# Fitting a minibinder to a RidA family protein

The target is a RidA family protein from Pseudomonadota: MPLDPATGACPVRQPSPPPPQGLYVPARRHNDLVFVSGMTPRRNGVLLHAGQVAADAPAELYEEAVRLATGNALQAAETQLRSAERIASVVSLTVYVNAPPGFTRHSQIADIASRHIQDRLPAVLPSRAAIGVASLPGNAVVEISMIASVSSGD

The starting design is an 88-residue minibinder: GKDKVSFEQGGLKYVIDLDERELEEFDASGRRLKSAKIDSAKAIKYKSKKGESPVFRIRVKEKSYLFNKNHKPSDSDLRRLLEWIENQ

Co-folded model of the target and the binder:
Amino acid sequence: MPLDPATGACPVRQPSPPPPQGLYVPARRHNDLVFVSGMTPRRNGVLLHAGQVAADAPAELYEEAVRLATGNALQAAETQLRSAERIASVVSLTVYVNAPPGFTRHSQIADIASRHIQDRLPAVLPSRAAIGVASLPGNAVVEISMIASVSSGD
Amino acid sequence: GKDKVSFEQGGLKYVIDLDERELEEFDASGRRLKSAKIDSAKAIKYKSKKGESPVFRIRVKEKSYLFNKNHKPSDSDLRRLLEWIENQ
Repeated sequence: MPLDPATGACPVRQPSPPPPQGLYVPARRHNDLVFVSGMTPRRNGVLLHAGQVAADAPAELYEEAVRLATGNALQAAETQLRSAERIASVVSLTVYVNAPPGFTRHSQIADIASRHIQDRLPAVLPSRAAIGVASLPGNAVVEISMIASVSSGD
Repeated sequence: GKDKVSFEQGGLKYVIDLDERELEEFDASGRRLKSAKIDSAKAIKYKSKKGESPVFRIRVKEKSYLFNKNHKPSDSDLRRLLEWIENQ
């Protein structure tokens, strides 16, 4: 198999996170922390959910997009694990929402990400920011970044 | 006269051609950037202070575009798009 020109390594056999969309890596490990780049709801290189949220819509309308972006972030963190390691927790979670003036449901949208994390990891809640922004890359509906901790099994 | 509806978001104009089932994307100068067939369209309704409102999910291949009243459609465009979706 050809080497990945960005890393110089053979592609891994596990599911891969979305490739970076510029001069950065999907995740970077420093000691037992993994810093994860902002992830949009992409699958197979394609942004699947674009558009600004509706100012007065319930957050649940955006569940699929938030879950996909959160899953992409967790996958990126997992690429930094060594043998027998696991993601122990999400320490910090930042949720950026492509939001118009008057939108006020940032926390409810971010709760979807928190719940997705709880479904994947032991019942651990991250610290969190939920932020409305005027635009996101590719007009993505959400973008999610995180800092995760690593545990070496027992 | 045309059976088209439009939305603005992200500095771009989107036109849904109801007859051709196409989504067209235009830049600020009016140049068409993309055109593609619509695979599916759904209206997800919710209650707002001014009554029932929809979010439109327009799927082109694997990508979903979300349009709503914040994207500067006319009331006529909203009604026509909703009717078009409901008659699918």

The site centers on a target loop running from Gly45 to Pro58, with the helical residues Leu61 and Tyr62 and neighboring loops nearby. The binder lays its seventh strand along this loop, backbone to backbone. All structures and outcomes here are computed predictions, and none comes from an experiment. Each mutant is compared with the best design so far, called the reference.

## K63Y

Q: Binder Lys63, on the seventh strand, only grazes target Leu47, Leu48 and Ala50. What does tyrosine do here?

A: Predicted affinity decreases, and the reference stays. The mutant cannot be placed reliably on the target, perhaps because the ring is too bulky.

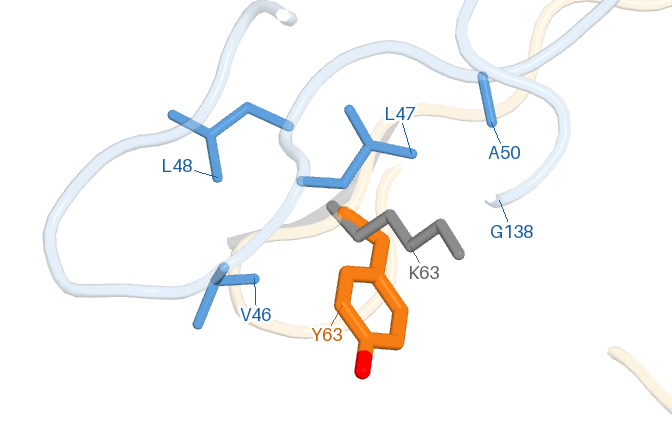
K63Y laid onto the reference's pose, with the old side chain gray, the new one orange and target Val46, Leu47, Leu48, Ala50 and Gly138 blue. These views use one predicted model apiece and draw its polar contacts as dashes; a bond that most other predictions lack is treated as absent in the text.

## N70D

Q: Binder loop residue Asn70 hydrogen-bonds to the backbone of target Ala55 and rests against Pro100. How does aspartate compare?

A: The modelled interface improves greatly, making this the reference. Asp70 keeps the Ala55 bond, and binder His71 gains one to target Gln52's backbone. However, binder Arg57 loses its bond to target Leu61, and the new negative charge sits near target Asp56, so the contacts do not explain so large a gain.

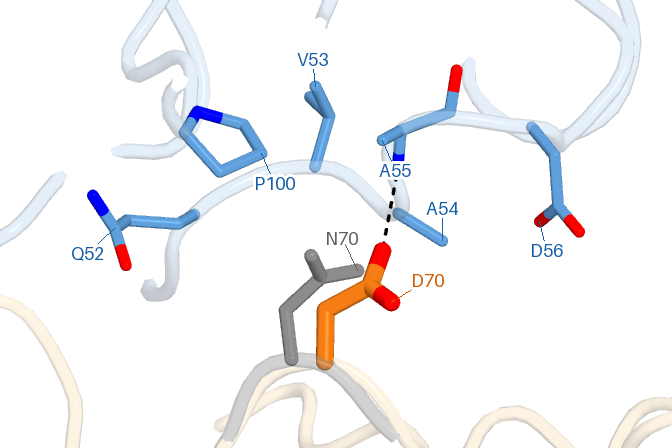
N70D beside target Gln52, Ala55, Asp56 and Pro100.

## E62Q

Q: Binder Glu62, in a loop, pairs its backbone with that of target Leu47. Does removing its charge matter?

A: The mutation is predicted to strengthen binding and is carried forward. The backbone bond is unchanged, so the contacts offer no explanation, though a negative charge may be unwelcome here.

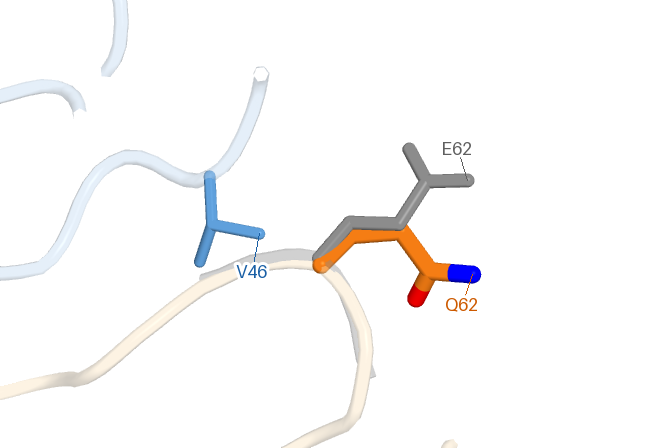
E62Q near target Val46.

## Q9E/N68A

Q: On the binder's first strand, Gln9 touches target Gly51 and hydrogen-bonds to Asn139 and the Gln52 backbone. Binder loop residue Asn68 also bonds to that backbone and contacts target Ala54. What happens with glutamate and alanine?

A: Predicted affinity decreases sharply, and both are dropped. No dependable binding pose emerges. Neither new side chain can donate a hydrogen bond as the amides do, a plausible cause, but their effects cannot be separated.

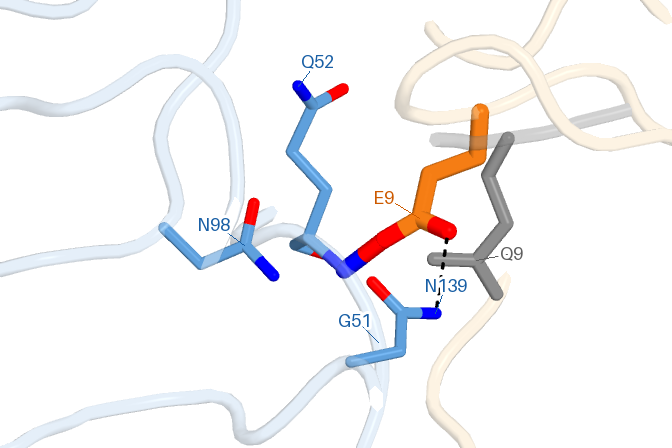
Q9E with target Gly51, Gln52, Asn98 and Asn139.

## I44V/V55Y

Q: On the binder's fifth and sixth strands, Ile44 skims target Leu61 and Val55 sits against it. What if the first shrinks and the second grows?

A: The pair is computed to be highly unfavorable and is discarded. Its placement on the target is uncertain. Tyrosine may crowd Leu61, although the shorter Val44 could contribute.

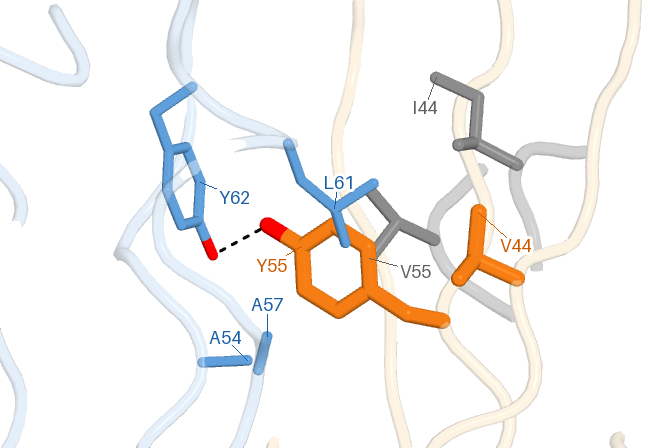
I44V/V55Y with target Ala54, Ala57, Leu61 and Tyr62.

## R59L

Q: Binder Arg59, on the sixth strand, lightly touches target Val46 and Leu48. How does leucine fare beside these hydrophobic residues?

A: The modelled interface deteriorates, so arginine stays. Leu59 only brushes Val46. Binder Leu66 gains contact with target Ala50, but binder Gln62 loses its backbone bond to Leu47, and binder Gln9 leaves Gly51. The binder seemingly shifts without gaining a useful contact at the mutated position.

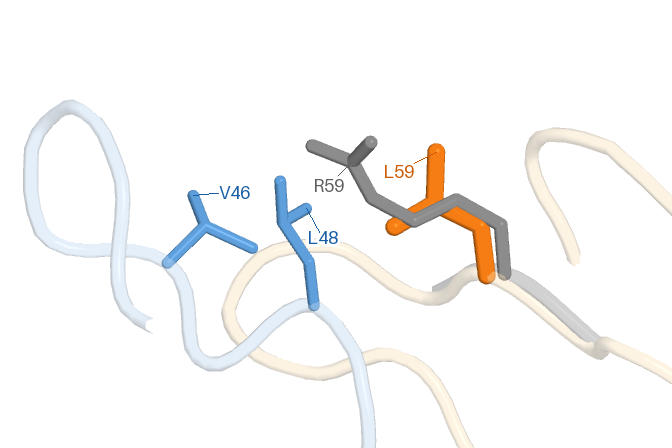
R59L near target Val46 and Leu48.

## Q62R/H71D

Q: Binder Gln62 pairs with target Leu47's backbone, while binder His71, in another loop, leans on target Gln52 and bonds to its backbone. What follows from arginine and aspartate?

A: Predicted affinity increases, and both join the reference. Arg62 keeps the backbone pairing and Asp71 hydrogen-bonds to the Gln52 side chain, while binder Gln9 loses its bond to the Gln52 backbone. A carboxylate suits glutamine's amide, which may help, but either mutation could be responsible.

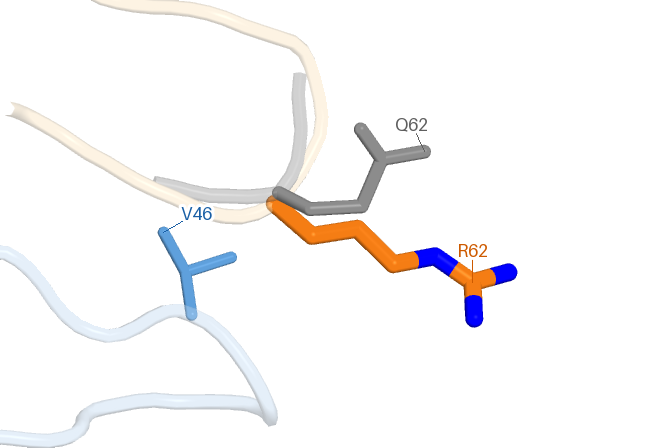
Q62R near target Val46.

## K61R/N68T

Q: Binder loop residue Lys61 grazes target Val46, and binder Asn68 engages target Ala54 and the Gln52 backbone. How do arginine and threonine compare?

A: Together they are predicted to weaken binding, and neither is kept. Arg61 still grazes Val46, while Thr68 touches Ala54 but loses the hydrogen bond. Threonine's shorter reach is a likely cause, though it is not tested alone.

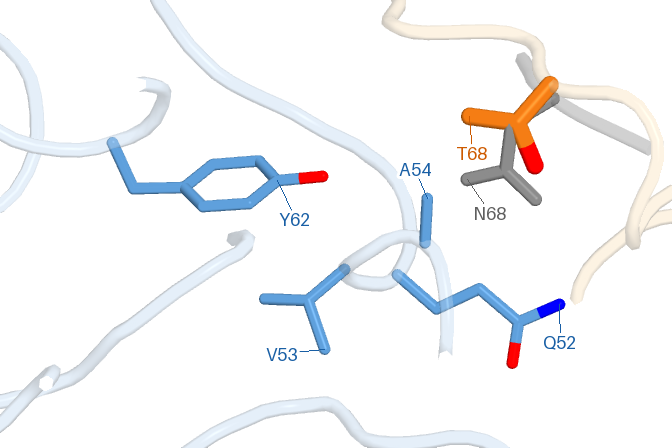
N68T with target Gln52, Val53, Ala54 and Tyr62.

## L66H/K69L

Q: On the binder's seventh strand, Leu66 pairs with target Ala50's backbone and rests on Tyr62. In the following loop, binder Lys69 forms a salt bridge with target Asp56. What do histidine and leucine bring?

A: The modelled interface deteriorates severely, and the reference stands. His66 adds bonds to target His49 and Gln52, among other new contacts. Yet the salt bridge vanishes, as do the bonds from binder Tyr46 to Asp56 and binder Arg62 to Leu47. Loosening the hold on Asp56 may outweigh the gains, though neither mutation is isolated.

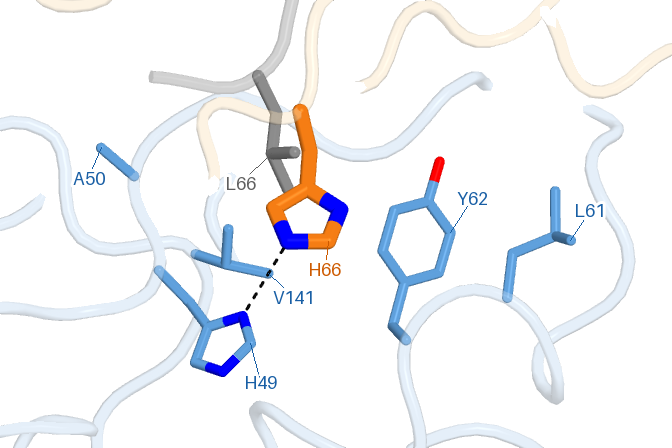
L66H among target His49, Ala50, Leu61, Tyr62 and Val141.

## V5A/L82R

Q: Binder Val5, on the first strand, and Leu82, in the helix, make no lasting target contact. What do alanine and arginine do?

A: Predicted affinity is essentially unchanged, and the reference is retained. Neither new residue engages the target, which probably explains the tolerance.

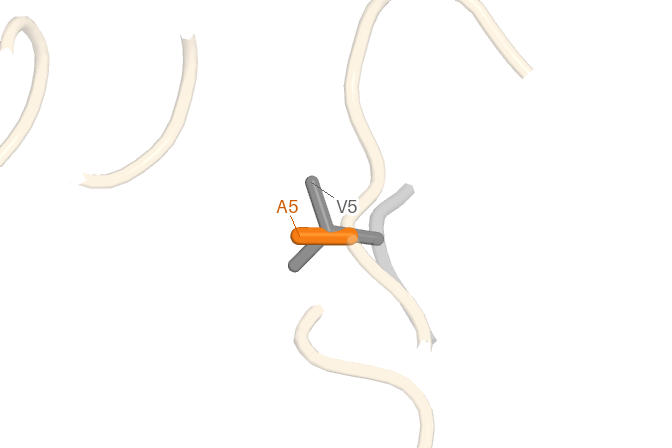
V5A, with no target residue close enough to draw.

## S48T/L66E

Q: Binder loop residue Ser48 hydrogen-bonds to target Asp56, and binder Leu66 meets target Ala50 and Tyr62. What about threonine and glutamate?

A: The combination is computed to be unfavorable and is set aside. Thr48 touches Asp56 without bonding to it. Glu66 keeps the Ala50 pairing and bonds to target His49, but leaves Tyr62. Either loss could matter.

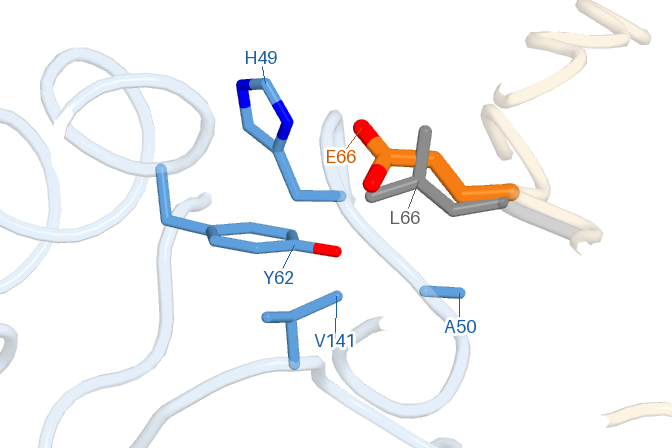
L66E with target His49, Ala50, Tyr62 and Val141.

## K63Y

Q: In the current reference, binder Lys63 lies against target Leu47 and Ala50 and bonds to the Gly138 backbone. How does tyrosine fare in this setting?

A: Predicted affinity decreases steeply, so lysine remains. Of those partners, Tyr63 keeps only Leu47, although binder Leu66 gains contact with target His49 and Ala50. The rigid ring probably fits poorly where a flexible chain lies easily.

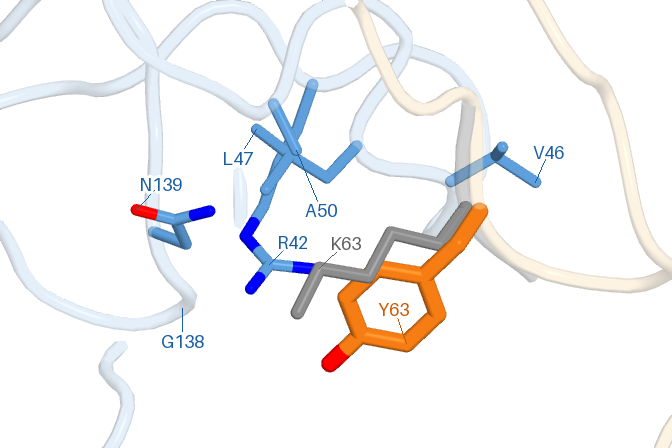
K63Y with target Val46, Leu47, Ala50, Gly138 and Asn139.

## N68L

Q: Binder Asn68 bonds to target Gln52's backbone and touches Ala54. What does similarly sized leucine do?

A: It is predicted to weaken binding greatly and is not kept. The mutant finds no reliable pose. Like alanine and threonine, leucine lacks the amide, suggesting that this hydrogen bond matters more than size.

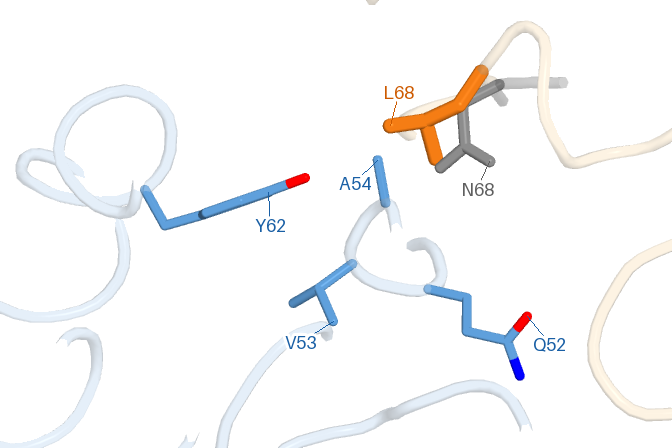
N68L with target Gln52, Val53, Ala54 and Tyr62.

## K63V

Q: Binder Lys63 contacts target Leu47, Ala50 and Gly138. What happens with valine?

A: Predicted affinity holds about level, and the reference stays. Val63 only skims target Val46, Leu47 and Ala50. The Gly138 bond thus appears dispensable, pointing to bulk as tyrosine's problem.

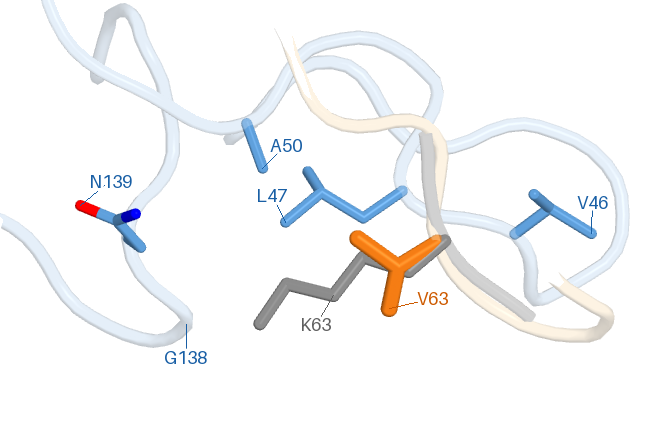
K63V with target Val46, Leu47, Ala50, Gly138 and Asn139.

## E20K

Q: Binder Glu20 sits in a loop with no stable target contact. Does reversing its charge matter?

A: The mutation is computed to be roughly neutral and is not adopted. Lys20 also makes no lasting contact, and is probably too distant to matter.

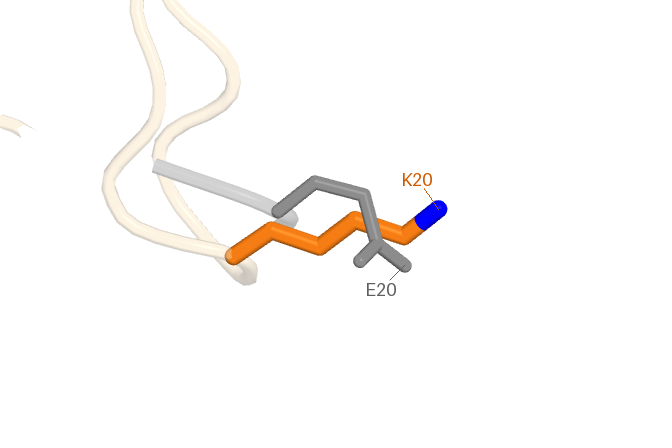
E20K, with no target residue within drawing range.

## The final design

The best design carries E62R/N70D/H71D, and its modelled interface is confidently placed and greatly improved over the start: GKDKVSFEQGGLKYVIDLDERELEEFDASGRRLKSAKIDSAKAIKYKSKKGESPVFRIRVKRKSYLFNKDDKPSDSDLRRLLEWIENQ

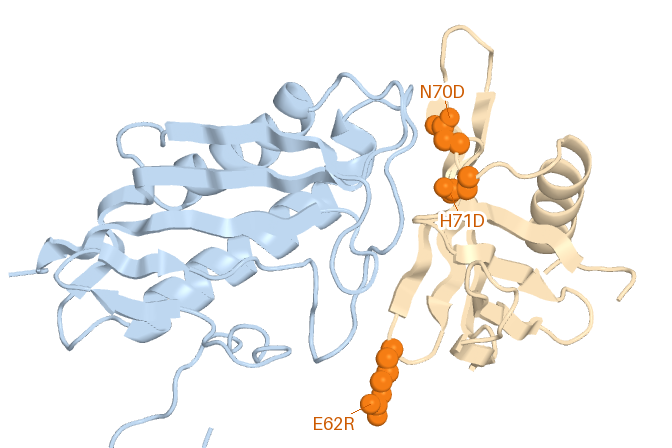
The final complex, with the target pale blue, the binder pale orange and side chains that differ from the start as orange spheres.

## What this target wants

The predictions favor backbone pairing of binder positions 62, 64 and 66 with target Leu47 and Ala50. Beside it, the best design keeps aliphatic side chains: Ile44 and Val55 against target Leu61, and Leu66 against target Tyr62.

They also favor polar anchors, especially an amide at binder position 68 for target Gln52's backbone. Binder Gln9 bonds to target Asn139, while the hydroxyls of binder Tyr46 and Ser48 and the charge of Lys69 hold target Asp56, though none of these is tested alone. On the binder, aspartate is preferred to asparagine at 70 and glutamine to glutamate at 62, with Arg62 and Asp71 favored further as a pair.

The predictions disfavor tyrosine at binder position 63, leucine at 59 or 68, and combinations that enlarge Val55 or give up bonds to target Asp56, even when new contacts appear elsewhere.